# Reading a minibinder's interface with GrpE

Target, GrpE protein from Desulfonatronospira: MSIWSKLAGLFKTSPDRQEDTEEQEEQNDLQVIQEMIRNLQKRERRQAQNIERMLHELGARMDRLQAQMNAGLPMQAITSFTDSLSIYYLRNHESDQALNQVWSRYTALLQEMGIEPILDLKEKFDDTRHHACDTRQHPDYPENTILEVVRPGLMVSGRVTRPAVVVINKPGNGEPGHPEPSLHREQV

Starting minibinder: MKSDEELEKEYEERMKEFEENHRKMDEEYKKNPGSEKAIELIIINLKMLIELLKVFFEIKIRKLMK

Modelled complex:
């Protein structure tokens, strides 16, 4: 900070032993502005609270409408068909174009109803979506990779209502089916 | 133009038809996985499910409009 900055500061803040009407009006104007800001903030908070209440009420009405539309859906039939088709799809999708088209059309239909099957074959295990019922050792996949889908899961309206039952990869010590390398050196 | 009672009856009939065809689909899949007949039954079952759902939502829309 230079000496010129200090001198300029003294010039700007000329001491005033008498408060003039100009300083009184500026102080009054600042108080009015501060009060206006407080009033706007108070009004903004009231408006935010009103909007939040309206959004909550709208959300509750939309949830009730969706529940009314979905009430009595044949979920046993939907779940049973999804289970059958998921297994068939998982086994044959690479070789059967007609099956792939059927699966795509069906899952799009389910999505419009807020329903998503959980398959996740060859993906990483996620305990919010899957339940591991067994493990297998497969050297070509990372640990916790889903190796088999025993039963598909189901997500309804963004909530997992039934986890997928899966078999996950636990390659062990990283040497499934391999002899211990350190012992090989002793046998030379 | 169907009455509400006619729609409810149609829903029940379509449900029974869907369930029977689903059973046939599962039996064919177990015997001949990936067969042309199994695929045909899957397509028929999907069409039956779509028609069932159309009737279901028609009934629901009428109830909500009342």
């Amino acid at each position: 900070m230079s000496i010129w900055s200090k001198l300029a500061g003294l010039f700007k803040t000329s001491p005033d032993r008498q408060e003039d009407t100009e300083e009184q009006e500026e102080q009054n104007d600042l108080q009015v502005i501060q009060e206006m800001i407080r009033n706007l903030q108070k009004r903004e908070r009231r408006q935010a609270q009103n909007i939040e209440r309206m959004l909550h009420e709208l959300g509750a009405r939309m949830d009730r409408l969706q529940a009314q539309m979905n009430a009595g859906l044949p979920m046993q039939a939907i779940t049973s068909f999804t289970d059958s088709l998921s297994i068939y799809y998982l086994r044959n999708h690479e070789s059967d174009q007609a099956l792939n088209q059927v699966w795509s059309r069906y899952t799009a239909l389910l999505q419009e109803m807020g329903i998503e099957p959980i398959l996740d074959l060859k993906e990483k295990f996620d305990d919010t979506r899957h339940h591991a019922c067994d493990t297998r050792q497969h050297p070509d996949y990372p640990e916790n990779t889903i190796l088999e889908v025993v039963r598909p899961g189901l997500m309804v309206s963004g909530r997992v209502t039934r986890p997928a039952v899966v078999v996950i990869n636990k390659p062990g010590n990283g040497e499934p089916g391999h002899p211990e390398p350190s012992l090989h050196r002793e046998q030379v | 133009m169907k009455s509400d009672e006619e729609l409810e009856k149609e829903y029940e009939e379509r449900m029974k038809e869907f369930e029977e065809n689903h059973r046939k689909m599962d039996e064919e899949y177990k015997k001949n996985p990936g067969s042309e007949k199994a695929i045909e039954l899957i397509i028929i079952n999907l069409k039956m499910l779509i028609e069932l759902l159309k009737v279901f939502f028609e009934i629901k829309i009428r109830k909500l409009m009342k």

The site is a largely helical, hydrophobic stretch of the target, running from M69 past a loop (A71 to P74) to F81, S84 and Y88, with Y106 and M113 alongside. The binder lays two helices against it. Below, residues numbered up to 64 are the binder's, and higher numbers are the target's.

All structures and binding effects here are inferred by computation, not observed in experiments. Each variant is made from, and compared with, the best design so far, called the incumbent.

## The target's loop and the binder's two helices

Binder F56, on the second helix, rests on target G72 and L73. Does F56H do anything to binding? Yes, it is predicted to strengthen it, and the variant becomes the incumbent. H56 keeps those contacts and adds a hydrogen bond to the backbone of target M69. A ring with polar nitrogens probably suits the exposed backbone here.

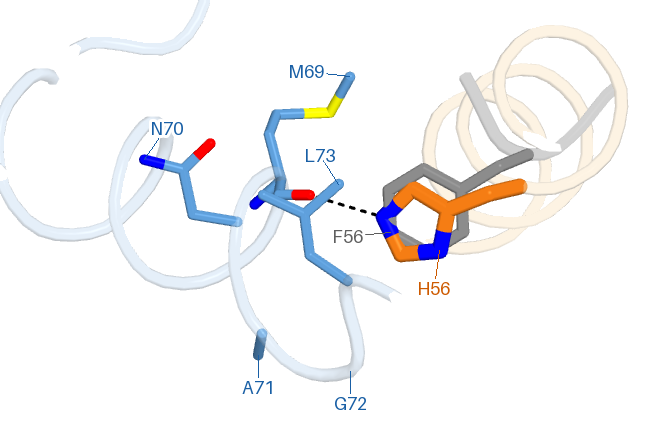
F56H beside target M69 to L73, with the old side chain gray, the new one orange and target residues blue. These views use one predicted model apiece and draw its polar contacts as dashes; the discussion ignores those that don't recur across predictions.

Binder Y11 grazes target G72 and P74, I42 lies on Y88, I50 brushes L109, and L64 meets Q68 and M69. Is Y11D/I42W/I50V/L64E a better binder than the incumbent? No, it is predicted to be far poorer. No reliable pose emerges. Bulk at 42 or charge beside hydrophobic surface could be responsible.

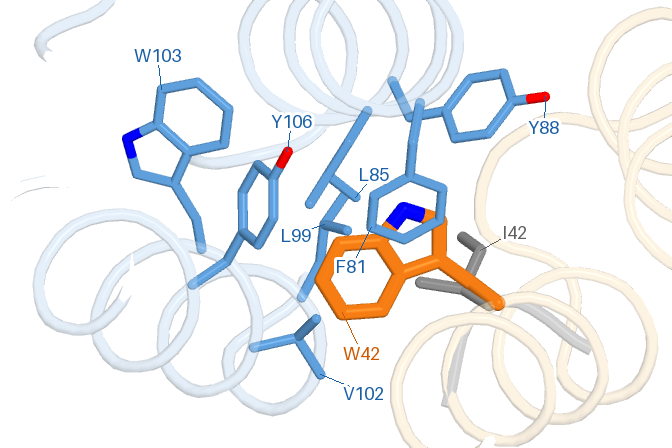
I42W near target F81, L85 and Y88, overlaid on the incumbent's pose.

Binder F18, on the first helix, covers target A77 and F81, while L64 meets Q68 and M69. Does F18V/L64M leave affinity intact? No, predicted affinity drops sharply. V18 only skims A77, and M64 shifts to target L65. Losing the ring against F81 is a plausible cause, though neither mutation is tested alone.

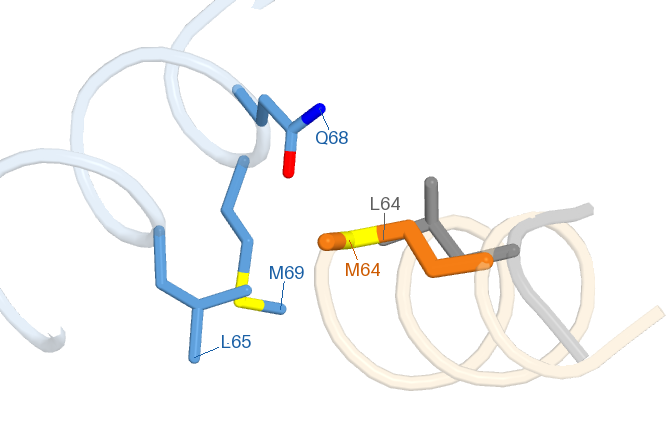
L64M with target L65, Q68 and M69.

## Around target F81 and Y88

Binder F18 contacts target A77 and F81, and both L46 and L49 sit against F81 and Y106. What happens to binding in F18Y/L46Y/L49E? It likely falls steeply. The model cannot place this variant with confidence. Two hydroxyls and a carboxylate may be costly to bury in so hydrophobic a patch.

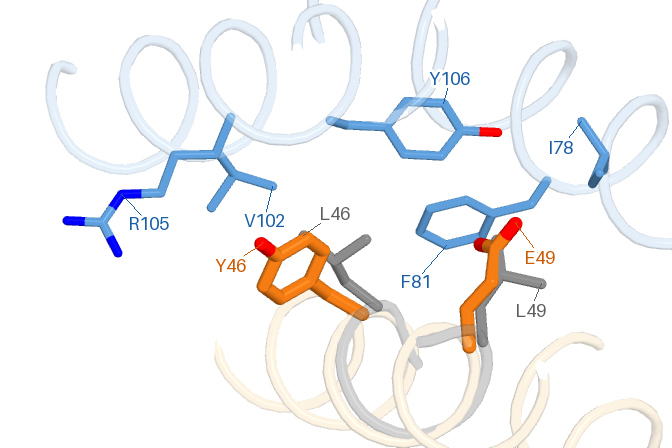
L46Y/L49E near target F81 and Y106, superimposed on the incumbent's pose.

Binder I42 leans on target Y88. What does I42L do to the interaction? It is predicted to loosen it. L42 reaches F81 and L85 as well as Y88, but binder F18 loses F81 and H22 loses its hydrogen bond to S84. The local gain may come at the first helix's expense.

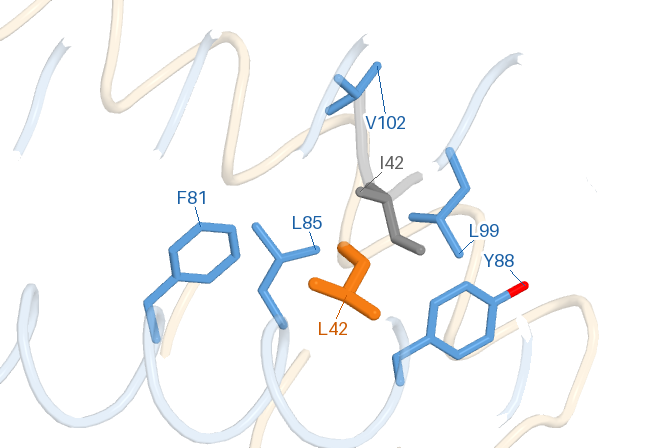
I42L with target F81, L85 and Y88.

Binder I42 touches target Y88, L46 touches F81 and Y106, and K60 lies on M69 while hydrogen-bonding to the A71 backbone. Does I42L/L46W/K60M affect binding? Yes, the prediction is much weaker binding. L42 again adds F81 and L85, and W46 keeps its partners, but M60 cannot make lysine's hydrogen bond. That loss, or crowding by tryptophan, may compound the cost of I42L.

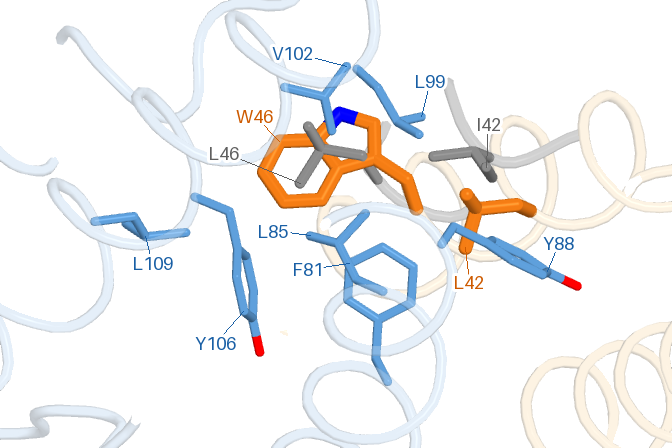
I42L/L46W with target F81, L85, Y88 and Y106.

Binder H22 hydrogen-bonds to target S80 and S84, I42 touches Y88, and N45 lies against F81. Does H22Q/I42L/N45G outdo the incumbent? Yes, it is the better binder in the model, and all three mutations carry forward. Q22 bonds to S80 and touches F81, L42 spans S84, L85 and Y88, and G45 scarcely meets F81. Since I42L alone is unfavorable, its companions seem to matter, perhaps by making room around F81.

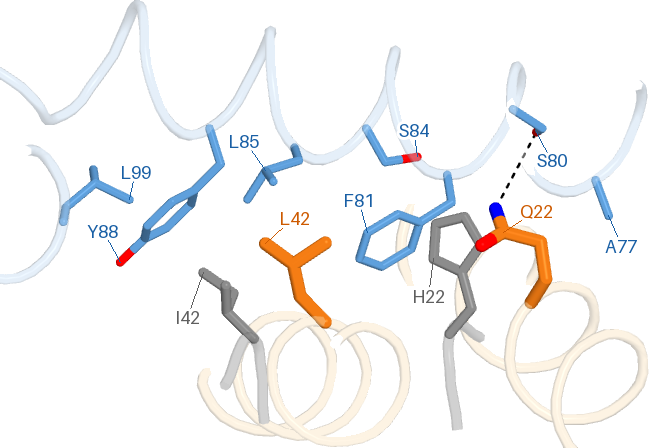
H22Q/I42L with target S80, F81, S84, L85 and Y88.

Binder Y29 grazes target I87, L42 spans S84, L85 and Y88, G45 skirts F81, and F57 covers M69 and M113. Does affinity survive Y29M/L42F/G45L/F57G? No, it is expected to drop greatly. The complex has no dependable arrangement. The variant may crowd F81 while stripping hydrophobic cover from M69 and M113.

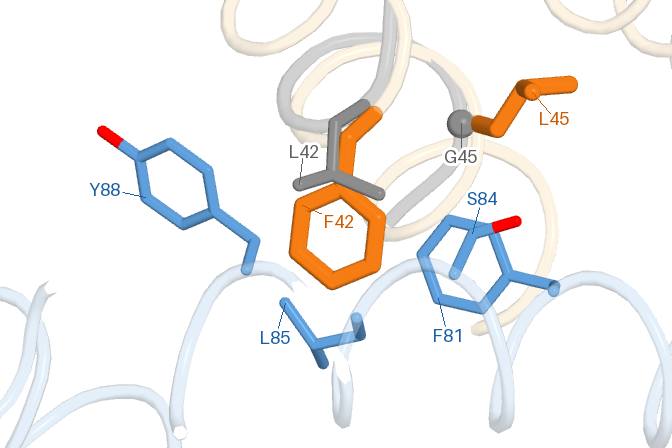
L42F/G45L near target F81, S84, L85 and Y88, laid over the incumbent's pose.

## The face of target F81 and Y106

Binder D26 lightly touches target S80 and S84. L46 and L49 both meet F81 and Y106, and L49 also reaches I78. How does binding fare in D26T/L46W/L49F? It likely goes far down. Where this variant would sit is uncertain. Two larger rings a helical turn apart may overfill the space.

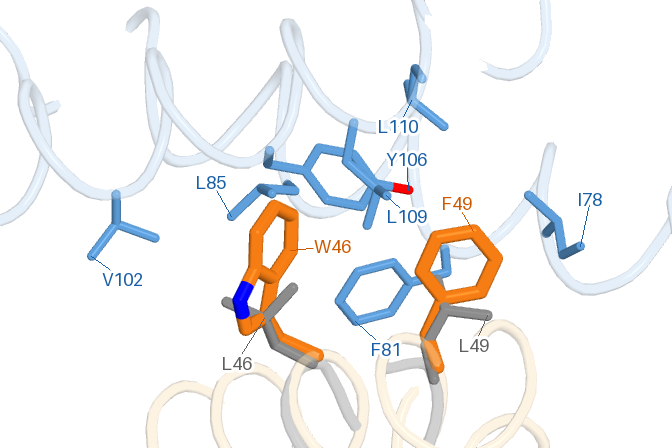
L46W/L49F near target I78, F81 and Y106, overlaid on the incumbent's pose.

Binder M25 lies on target F81 and S84, and L46 on F81 and Y106. What does M25I/L46F do to the interaction? It tightens the modelled interaction, making this the incumbent. I25 keeps F81, F46 retains both aromatic partners, and binder Q22 gains hydrogen bonds to S84 and the backbone of S80 and F81. Phenylalanine may fill the aromatic patch more snugly, although I25 could share the credit.

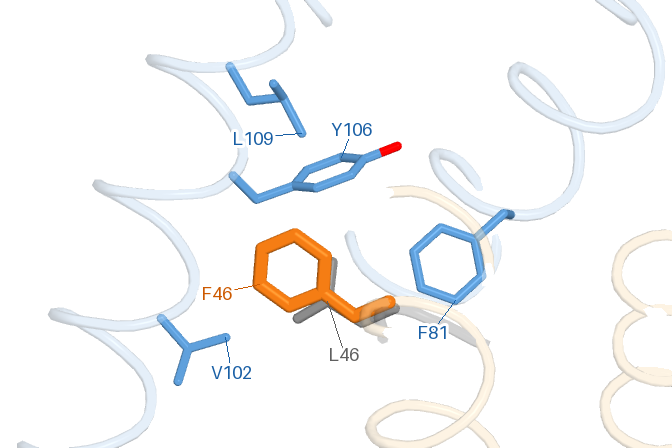
L46F with target F81, V102, Y106 and L109.

Binder I39 contacts target Y88, G45 skirts F81, and L49 touches I78, F81 and Y106. Does I39Y/G45W/L49Y change binding? Yes, it is predicted to weaken it severely. No credible docking is found. Three large rings, one replacing a glycine, may hold the helix away from the target.

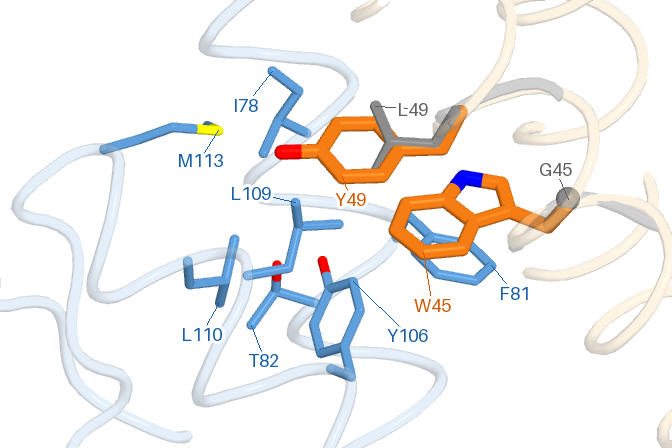
G45W/L49Y near target I78, F81 and Y106, superimposed on the incumbent's pose.

## The interface's margins and target Y88

Binder E8, early in the first helix, has no lasting contact with the target. Is E8Q a better binder? No, the two are computed to be on par, and the incumbent stays. Q8 makes no steady contact either, so the charge here probably matters little.

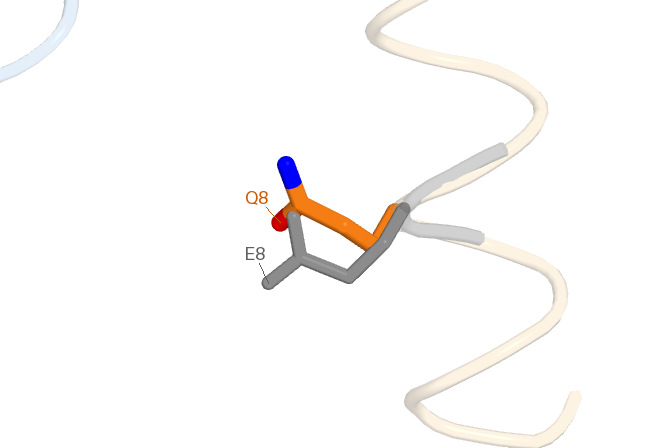
E8Q, with no target residue close enough to draw.

On the binder's second helix, I39 touches target Y88, while A38, I44 and M48 make no steady target contact. Does A38H/I39M/I44R/M48K leave affinity where it was? No, predicted affinity increases, and all four mutations are kept. H38 now joins M39 on Y88, while R44 and K48 stay off the target. Extra cover for the tyrosine may help, as may charges replacing hydrophobic side chains outside the interface, but their effects cannot be separated.

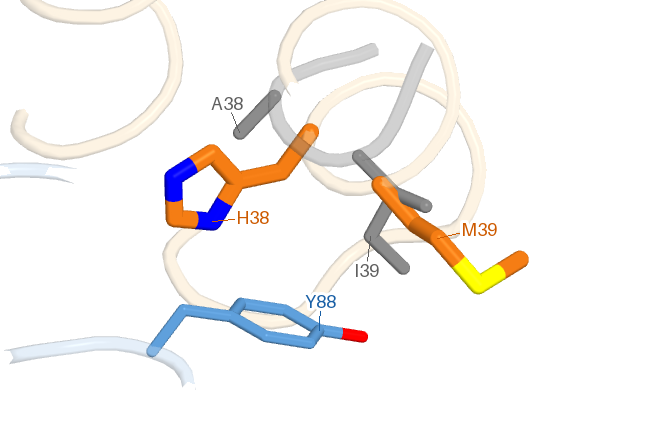
A38H/I39M with target Y88.

Binder H38 rests on target Y88, L42 on S84 and Y88, and L52 on P74. What becomes of binding in H38I/L42P/L52F? It likely declines a great deal. The modelled placement is unreliable. Proline is the natural suspect, since it breaks backbone hydrogen bonding within a helix.

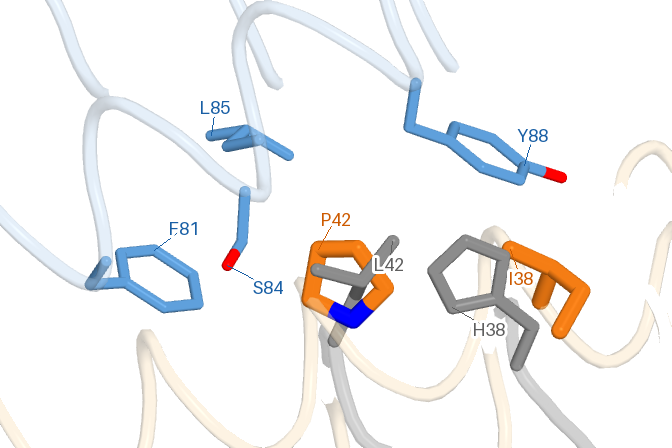
H38I/L42P near target S84, L85 and Y88, laid over the incumbent's pose.

## The first helix and the patch at target M69

Binder F18 covers target A77 and F81, I25 meets F81, and Y29 meets I87. P33, in the binder's loop, has no steady partner. What does F18A/I25H/Y29T/P33H do to the interaction? It is expected to loosen it drastically. No convincing complex is obtained. Smaller or more polar side chains probably deprive the first helix of much of its hydrophobic face.

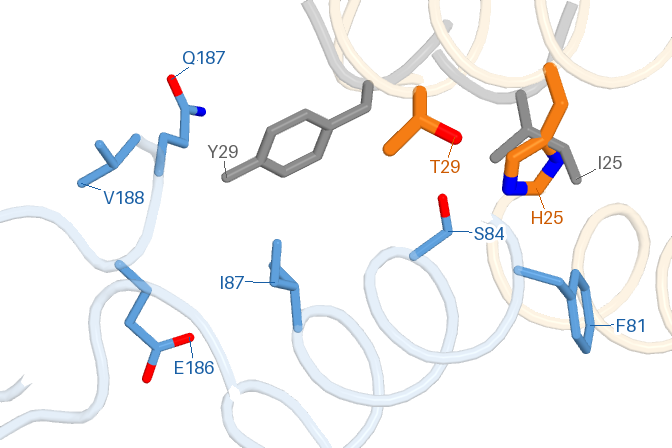
I25H/Y29T near target F81, S84 and I87, overlaid on the incumbent's pose.

Binder F18 lies on target A77 and F81, Q22 touches S80 and bonds to S84, L52 meets P74, and F57 covers M69 and M113. Does F18M/Q22L/L52Q/F57Y alter binding? Yes, predicted binding is far weaker. The pose is left unresolved. Leucine cannot supply glutamine's hydrogen bond, and Q52 and Y57 bring polar groups to hydrophobic partners, so several causes are possible.

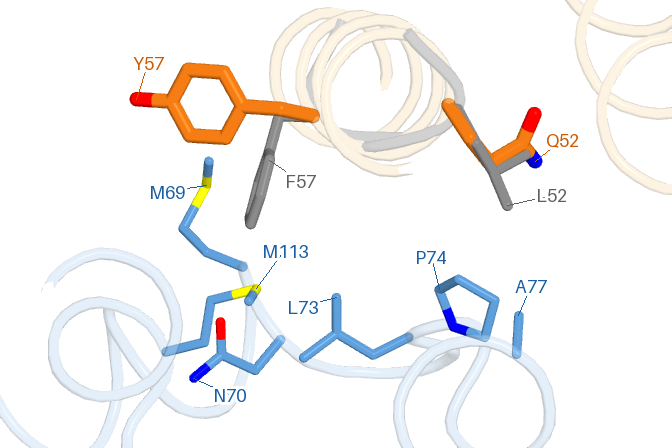
L52Q/F57Y near target M69, P74 and M113, superimposed on the incumbent's pose.

Binder Y11 brushes target G72 and P74, I25 touches F81, and F57 covers M69 and M113. Does Y11I/I25V/F57Y beat the incumbent? No, it is a much poorer binder by prediction. I11 loses touch with the target, and V25 only grazes S84. Y57 keeps M69 and bonds to N70 but leaves M113. The new hydrogen bond apparently cannot offset the lost packing.

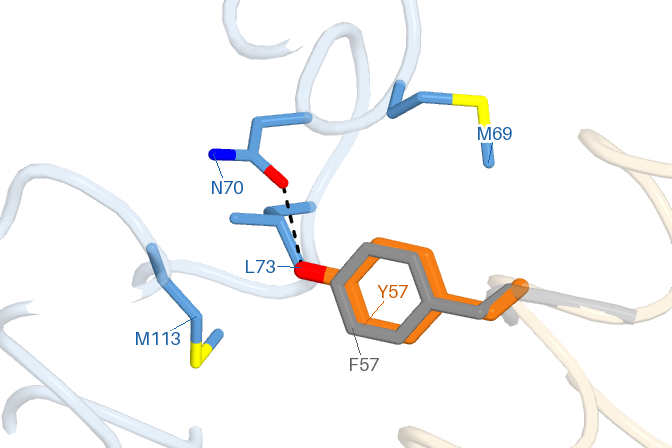
F57Y with target M69, N70, L73 and M113.

Binder L49 meets target F81 and Y106, H56 touches G72 and L73 while bonding to the M69 backbone, and F57 covers M69 and M113. Is affinity intact after L49F/H56S/F57R? No, computed affinity drops. F49 adds I78 and L109, but S56 loses the hydrogen bond and only skims the loop, and R57 gives up M113. Binder K60 also loses its bond to A71. Losses around the loop probably outweigh any gain at 49.

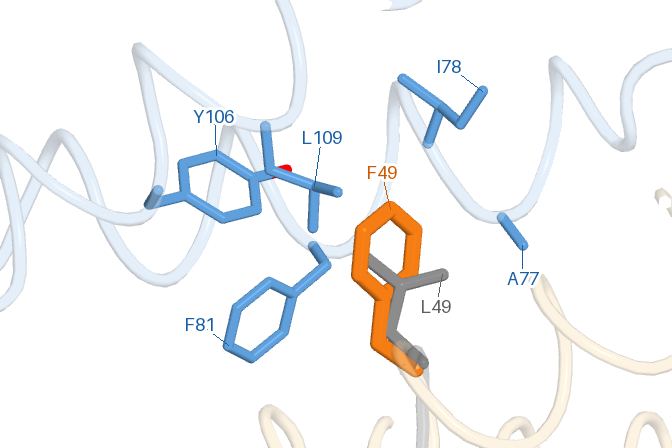
L49F with target I78, F81, Y106 and L109.

## What this target wants from a binder

The best design overall carries H22Q/M25I/A38H/I39M/I42L/I44R/N45G/L46F/M48K/F56H. It has a confidently modelled interface and is predicted to bind far better than the start.

Its sequence is: MKSDEELEKEYEERMKEFEENQRKIDEEYKKNPGSEKHMELLIRGFKKLIELLKVHFEIKIRKLMK

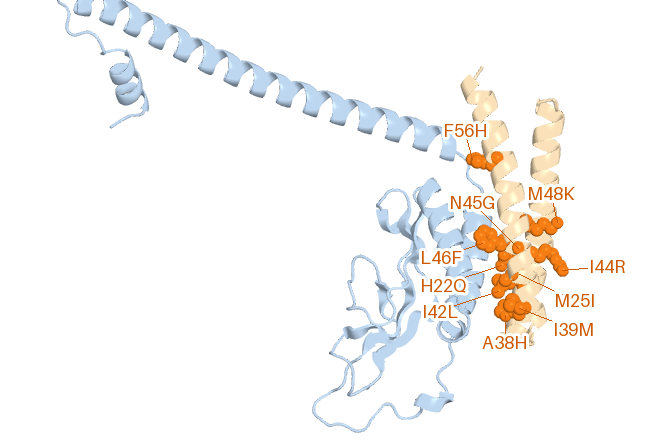
The final complex, with the target pale blue, the binder pale orange and side chains that differ from the start as orange spheres.

The predictions favor a hydrophobic core around target F81, built from binder F18, I25, F46 and L49, with the last two also meeting Y106. Beside it they favor glycine at 45 and glutamine at 22, which hydrogen-bonds to target S84, as does D26. Binder H38, M39 and L42 cover target Y88, though leucine at 42 is unfavorable when introduced alone.

At the target's loop, they favor hydrogen bonds to the backbone from binder H56 and K60, supported by L52 and L53 on P74 and by F57 across M69 and M113. Histidine at 56 is the only gain traced to a single mutation.

The predictions go against variants that replace F18, L49 or F57, put bulk at 45, place tryptophan at 46, or put proline or a large ring at 42. These warnings all come from combined mutations, so the blame at any one position is uncertain. Extra contacts at one spot do not guarantee stronger predicted binding if the binder loses its hold elsewhere.